# Designing a minibinder against a PemK/MazF-like toxin

How does a helical protein grip a surface made of loop prolines, a few hydrophobic side chains and scattered charges? It has to bury the nonpolar parts without stranding polar groups away from water. That was the problem on this PemK-like, MazF-like toxin from a Bacillota type II toxin-antitoxin system.

Target sequence: MKPEPNYIYTIKDKFFVEYPDPSLKFNKGGGRPHYYAFEDKENDQILWMIPMSTKIEKFEAILKNREEQKKPKDIAHVCTVGNRKSAFVIQDMFPVTKDYILDNYRIKGEPLKLLEKKDIQAINGKAERIHSLIKKGKRFAKHQVDTQGIENSLNEKLKKDQIRKLKFAQKQNMDR

Starting 64-residue binder: QETPAERRFLRAIQERAREYPDTDVLLDQYLRLFRLFLRYYGDGSREALRAFLSRMRAYFERYR

Backbone model:
Amino acid sequence: MKPEPNYIYTIKDKFFVEYPDPSLKFNKGGGRPHYYAFEDKENDQILWMIPMSTKIEKFEAILKNREEQKKPKDIAHVCTVGNRKSAFVIQDMFPVTKDYILDNYRIKGEPLKLLEKKDIQAINGKAERIHSLIKKGKRFAKHQVDTQGIENSLNEKLKKDQIRKLKFAQKQNMDR
Amino acid sequence: QETPAERRFLRAIQERAREYPDTDVLLDQYLRLFRLFLRYYGDGSREALRAFLSRMRAYFERYR
């Protein structure tokens, strides 16, 4: 499949088994929704995902507390998608390659997509700032996803896969 | 209830988790991940299991 930004996806169990993280929620029943925010700027095989949550009151309270403390509110965004409120848990953003995407997340058979331009812009801006801080080693929570570790491992896997492809092509040429 | 394989897994990671705050919560989360691993791999590939444990160790080192 060819994933498109601003759509919501489910992620294969294979990903959570191969990149186990105690802070990253894996699938329950029909799979958890993840917002596809953007391609990685340095590697177009890396797609950035933001997990979504129905715990609206929790994240609204966290955002209110950060506002009162004059701290950035980049760690989450609450808005309506389709006909339901969702929390976009930006602090827990993580990378995948397209082969780990299982399917579109659907409501009444239709792929779910974020349409409101203001919310898309807010989430993308927050995600870019959070991604920059993750690369600097910033901690946002006591128990947080090791996003940098996952990214490093995916890049190493992609590098090894490319090397194997080159070696296989060389063997095919030598064997004719 | 925990299976013998799950108990062996928990013992294997307990020493690494000893100094982690909220050790009981962490072990529960890793047990849930290990159950997912077993569903996916059955008896488990030795290589897959080694990689799984290596990533758990990396998490402890980062967030100790």

All structures and effects here were computed, and none was measured. The binder initially faced the target mainly with helices 2 and 3. Each candidate was built on, and compared with, the best design so far, called the template.

## Candidate 1: A58R

Binder A58, in helix 3, had no stable contact with the target. The predicted interaction suffered badly with A58R. The model could no longer place the binder reliably, and the original contacts offered no explanation. The template stayed.

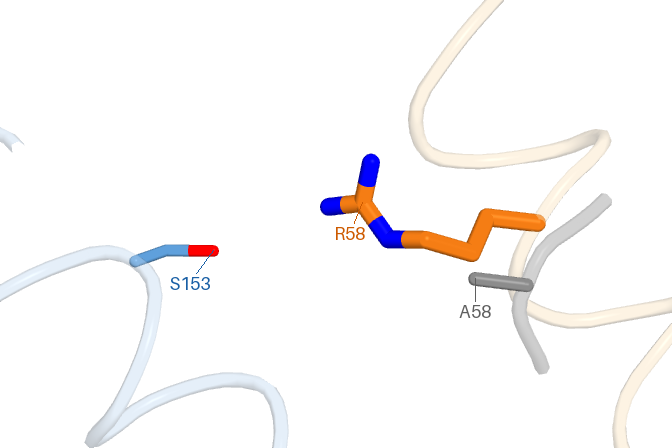
A58R near target S153, with the old side chain gray, the new one orange and target residues blue. In every panel, a dashed line is a polar contact in that particular model; a bond that most other predictions lack is treated as absent in the text.

## Candidate 2: Q29K, R32Y, Y59W

Binder Q29 touched target P22, and binder R32 lay against target F26. Binder Y59 packed against target D21, P22 and D146 and hydrogen-bonded to target S23 and the Q144 backbone. In silico, affinity declined relative to the template. No trustworthy pose emerged. Tryptophan lacks tyrosine's hydroxyl, which may have mattered, but the substitutions could not be separated.

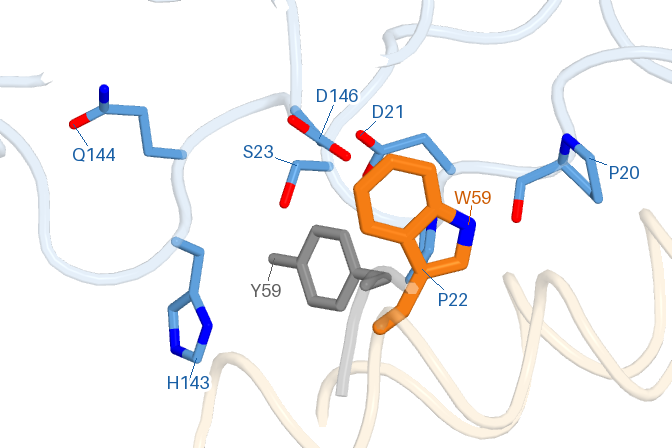
Y59W with target P20, D21, P22, S23, H143, Q144 and D146.

## Candidate 3: Y30Q, L36E, F52A

Binder Y30 rested on target P22, binder L36 on target D13, V17 and F26, and binder F52 on target P20. This trio was predicted to hurt binding severely. The pose became uncertain. Plausibly, too much nonpolar surface was removed, and the new glutamate may also have repelled target D13.

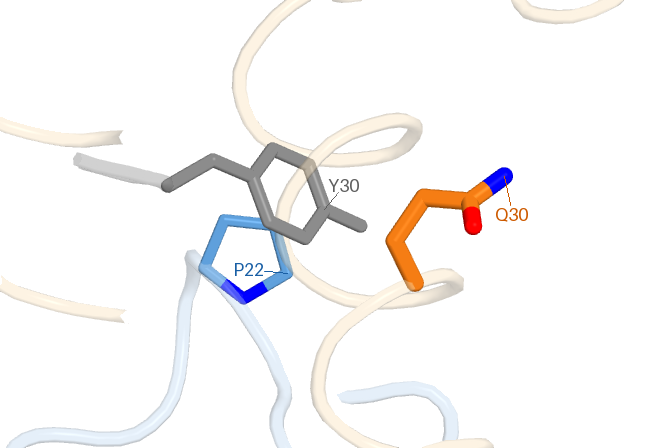
Y30Q near target P22, with the variant laid onto the template's pose.

## Candidate 4: R16I, Q29K, M56V

Binder R16, in helix 1, and M56, in helix 3, had no lasting target contacts, while binder Q29 touched target P22. The modelled interaction benefited, and this became the template.

Binder K29 still touched target P22, and binder I16 and V56 stayed off the target. Elsewhere, binder L26 gained packing with target H143, while binder D22 lost its hydrogen bond to that histidine. The effect may have come through the binder's own helix packing, but no single substitution could be credited.

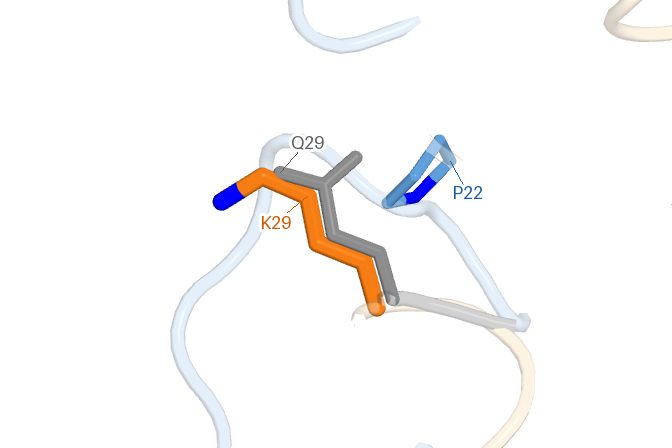
Q29K beside target P22.

## Candidate 5: D22S, F37M, Y40I

Binder D22 formed a salt bridge with target K142. Binder F37 touched target V17, and binder Y40 touched target K14 and V17. Computed affinity improved over the template, so all three were carried forward.

The binder settled into a shifted pose. Its S22 made no stable contact, its M37 still met target V17, and its I40 lay against target D13 and K14. Binder Y30 now packed against target P20 and F26 and hydrogen-bonded to the P20 backbone. Replacing two rigid rings with aliphatic side chains may have let helix 2 seat better.

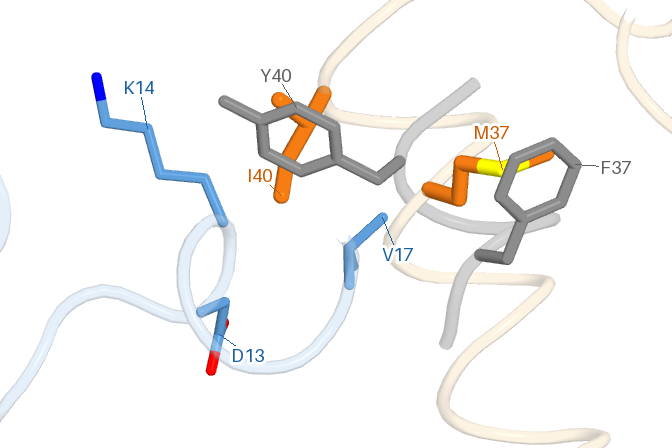
Y40I and F37M with target D13, K14 and V17.

## Candidate 6: R32Y, I40L, Y59W

Binder R32 was now off the target, binder I40 touched target D13 and K14, and binder Y59 covered the target loop from Y19 to P22. Together, the substitutions were predicted to hurt binding greatly.

Binder Y32 reached target F26, and binder L40 kept isoleucine's partners. Binder W59 hydrogen-bonded to target D21 but let go of target Y19 and P20. Binder Y30 lost target F26, and binder R55 lost its hydrogen bond to the target V17 backbone. The new contacts apparently did not repay those losses.

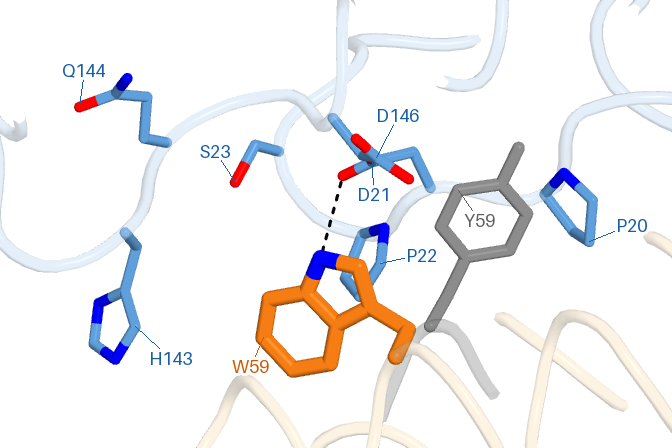
Y59W with target P20, D21, P22, S23, H143, Q144 and D146.

## Candidate 7: Y59W

Here only binder Y59, lying along target Y19 to P22, was changed. The predicted interaction suffered heavily.

Binder W59 touched target P20, D21, P22 and D146, but not Y19. Again binder Y30 lost target F26 and binder R55 lost its bond to the target V17 backbone. Tryptophan alone was enough for a large decline, probably because its wider ring pushed neighboring contacts out of register.

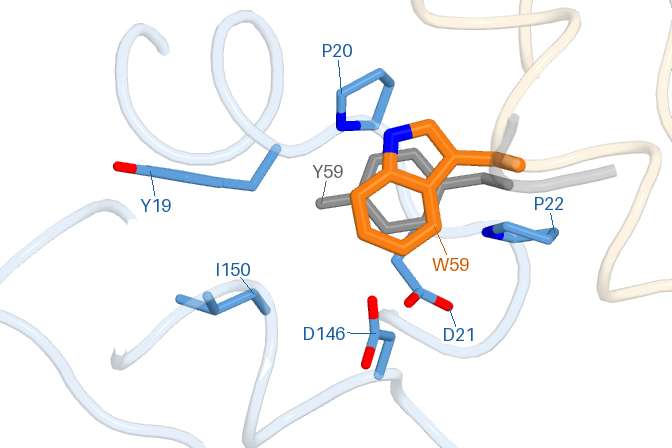
Y59W with target Y19 to P22, D146 and I150.

## Candidate 8: I40Y, V56M, Y59H

Binder I40 touched target D13 and K14, binder V56 now touched target P20, and binder Y59 lay along the same loop. In silico, affinity fell far below the template's. No reliable pose remained. Two substitutions restored starting residues, and histidine probably covered the prolines less well, though their separate effects were unknown.

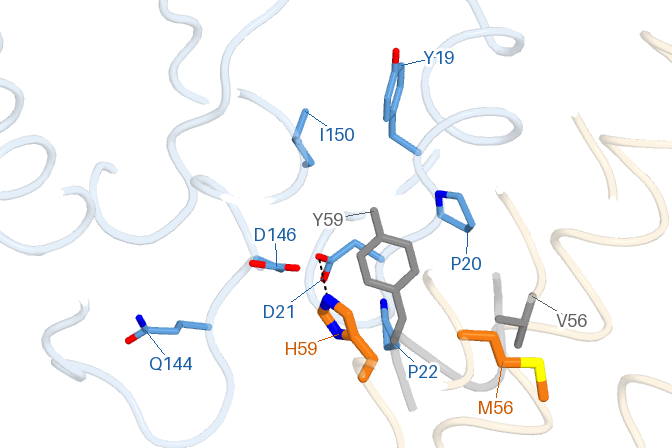
Y59H and V56M with target Y19 to P22, Q144, D146 and I150.

## Candidate 9: T23L

Binder T23, early in helix 2, had no stable target contact. Leucine there was predicted to help binding, and this became the template.

Binder L23 did not touch the target either, and binder F52 and Y63 lost a contact with target V17 and a hydrogen bond to target H143, respectively. The contacts therefore did not explain the gain. Leucine favors helices more than threonine does, so it may have steadied the binder.

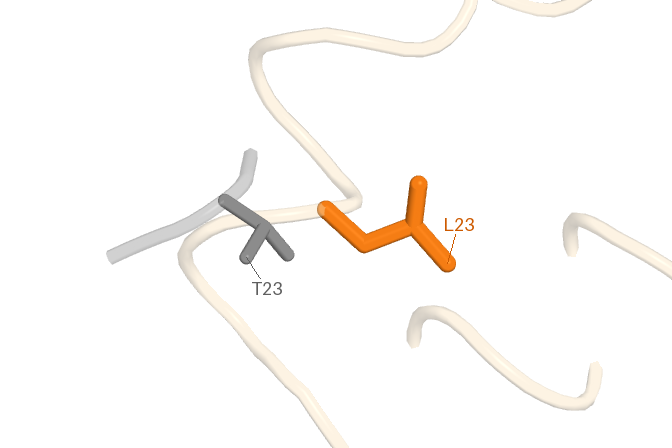
T23L, with no target residue close enough to be drawn.

## Candidate 10: S22D

This substitution restored the starting aspartate at binder S22, which sat off the target. The modelled interaction suffered, and serine stayed.

Binder D22 did not recover its old salt bridge. Binder K29 gained contacts with target P22 and F26, but binder R32 came close to target K28. Repulsion between those positive charges may have contributed.

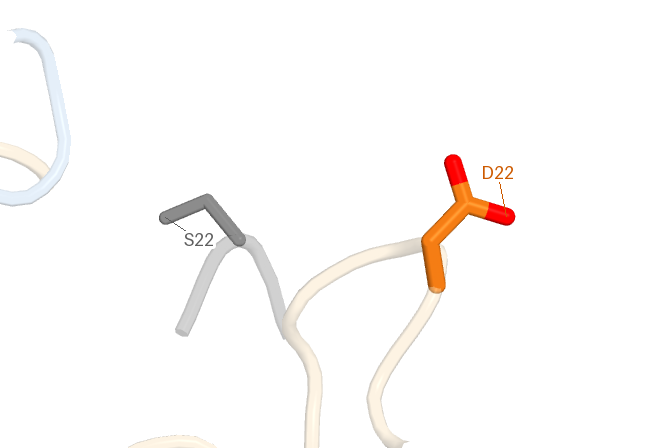
S22D, with the old binder laid onto the new pose and no target residue near enough to draw.

## Candidate 11: V56K

Binder V56 rested against target P20. Computed affinity dropped sharply relative to the template. The binder had no dependable pose, plausibly because a long, charged side chain was a poor partner for a proline ring in close quarters.

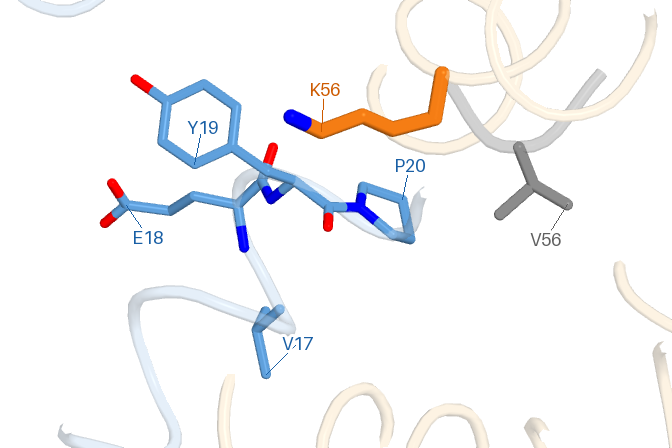
V56K near target V17 to P20, with the variant laid onto the template's pose.

## Candidate 12: Y30F, V56Y, Y59R

Binder Y30 packed against target P20 and F26 and hydrogen-bonded to the P20 backbone. Binder V56 and Y59 also touched that proline. This set was predicted to hurt binding badly. The pose was unresolved. Losing a hydroxyl, adding bulk and introducing charge could each have disturbed the fit around target P20.

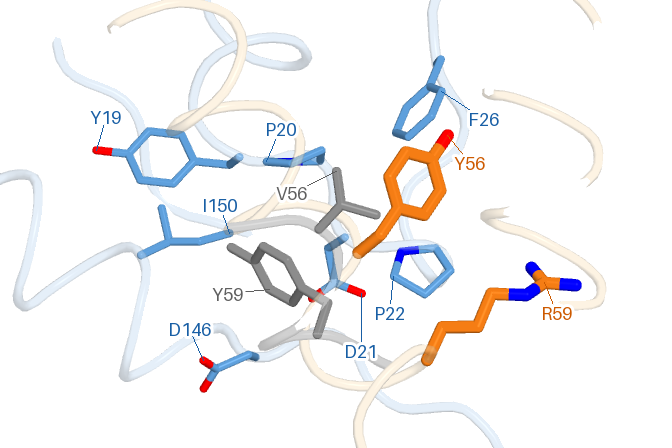
Y59R and V56Y near target Y19 to P22, F26 and D146, with the variant laid onto the template's pose.

## Candidate 13: L36A, I40V, Y63L

Binder L36 touched target D13, binder I40 touched target D13 and K14, and binder Y63 touched target H143. The predicted interaction suffered greatly. The model found no convincing placement. All three side chains shrank, which probably weakened packing at both ends of the interface.

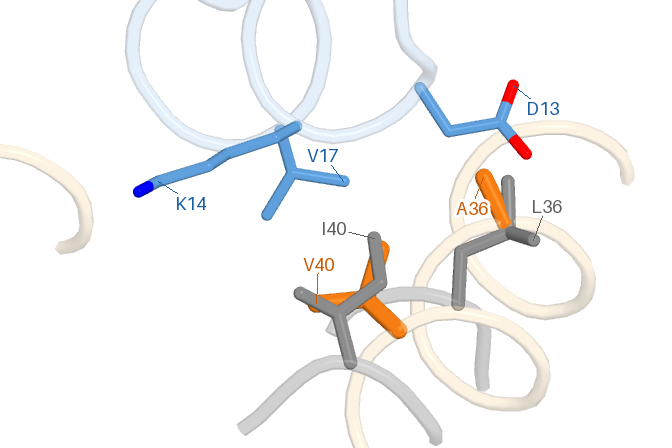
I40V and L36A with target D13, K14 and V17.

## Candidate 14: L33R, R39E, R55F

Binder L33 nestled among target F16, V17, P20 and F26, while binder R39 had no stable contact. Binder R55 packed against target P20 and hydrogen-bonded to the target backbone at V17 and E18. In silico, affinity declined steeply from the template.

The pose shifted. Binder R33 bonded to the target backbone at D21 and L24 but left F16 and V17, and binder E39 remained free. Binder F55 touched target Y19, P20, D21 and I150 but could not replace arginine's hydrogen bonds. Binder Y30 also lost target P20 and F26. Swapping polar and nonpolar roles seemingly mismatched both sites.

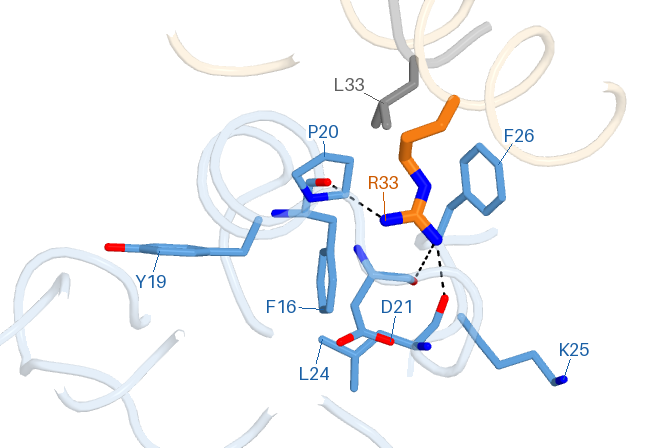
L33R with target F16, Y19, P20, D21, L24 and F26.

## Candidate 15: R55L

Binder R55, hydrogen-bonded to the target backbone at V17 and E18, was now changed alone. Leucine was predicted to hurt binding severely. No reliable pose survived. Arginine can donate hydrogen bonds to carbonyls exposed at a helix end, and leucine's side chain cannot, which likely explained the loss.

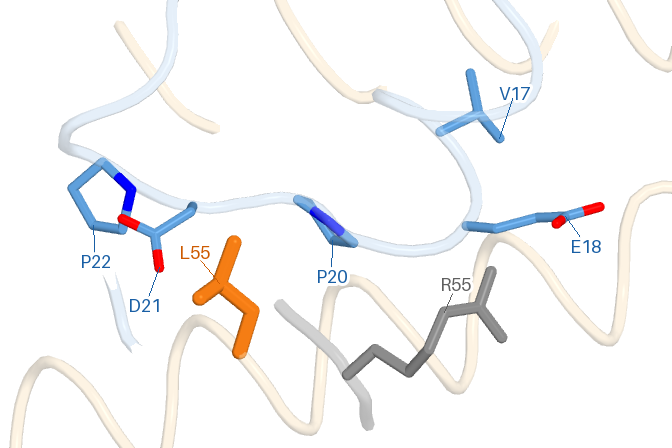
R55L with target V17, E18, P20, D21 and P22.

## Candidate 16: L33Y

Binder L33 occupied the patch formed by target F16, V17, P20 and F26. With tyrosine, the modelled interaction suffered heavily.

Like arginine before it, binder Y33 bonded to the target L24 backbone and gave up target F16 and V17. Binder R55 also lost its bond to the target V17 backbone. The patch seemed to suit a compact hydrophobe better than a long side chain with a polar tip.

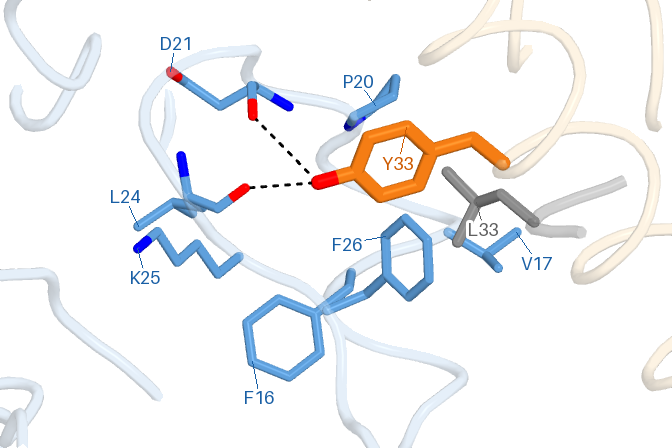
L33Y with target F16, V17, P20, L24 and F26.

## Candidate 17: Y59R, F60Y, Y63F

Binder Y59 covered target Y19 to P22 and D146, binder F60 touched target P22, and binder Y63 touched target H143. Computed affinity fell far short of the template's.

None of the replacements held a target contact. The binder moved so that its helix 1 residues F9, A12 and I16 met the target prolines instead. Losing the ring at binder position 59 was a plausible cause, though it was not isolated.

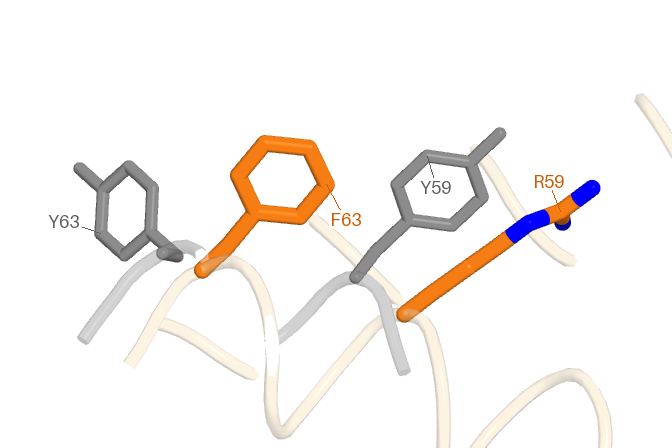
Y59R and Y63F, with the old binder laid onto the new pose and no target residue near enough to draw.

## Candidate 18: L36Y, R55E, V56D

Binder L36 touched target D13, binder R55 bonded to the target backbone at V17 and E18, and binder V56 touched target P20. The combination was predicted to hurt binding greatly. The pose was indeterminate. The new carboxylates probably could neither satisfy those carbonyls nor sit comfortably near target E18 and D21.

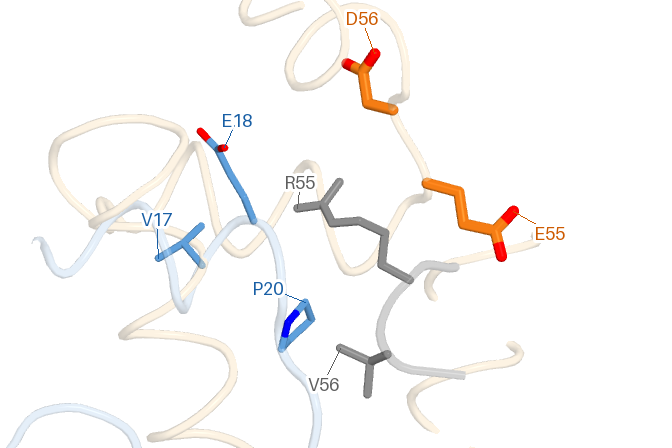
R55E and V56D near target V17, E18 and P20, with the variant laid onto the template's pose.

## What this target wants from a binder

The best design was candidate 9, carrying R16I, D22S, T23L, Q29K, F37M, Y40I and M56V. Its interface was confidently modelled, and its predicted binding was far better than the start's.

Final sequence: QETPAERRFLRAIQEIAREYPSLDVLLDKYLRLFRLMLRIYGDGSREALRAFLSRVRAYFERYR

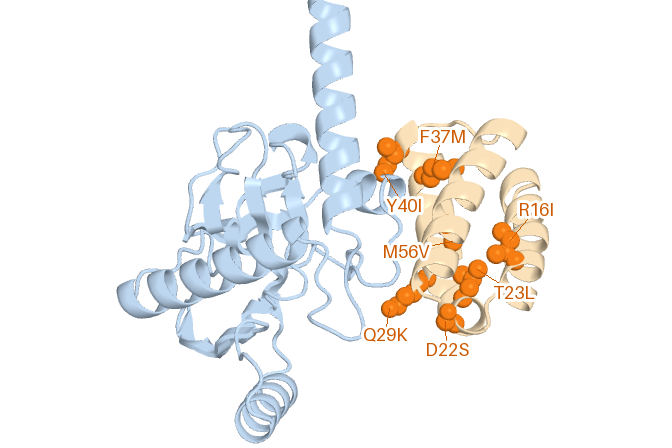
The final complex, with the target pale blue, the binder pale orange and side chains that differ from the start as orange spheres.

The predictions favored enclosing target P20 with binder Y30, L33, F52, R55, V56 and Y59. Single substitutions gave the clearest support for a compact hydrophobe at binder position 33, arginine at 55 to bond with the target backbone, an uncharged residue such as valine at 56, and tyrosine over tryptophan at 59. Away from the target, they favored serine over aspartate at binder position 22 and leucine over threonine at 23.

The remaining contacts were less directly tested. Aliphatic binder L36, M37 and I40 covered target D13, K14 and V17, and aromatic binder F60 and Y63 met target P22 and H143. Binder Y41 hydrogen-bonded to target E18, and binder R62 formed a salt bridge with target D146.

The predictions disfavored extra bulk or new charge around target P20, shrinking several packing residues at once, and arginine at binder position 58. Above all, they disfavored trading close nonpolar packing for an added hydrogen bond.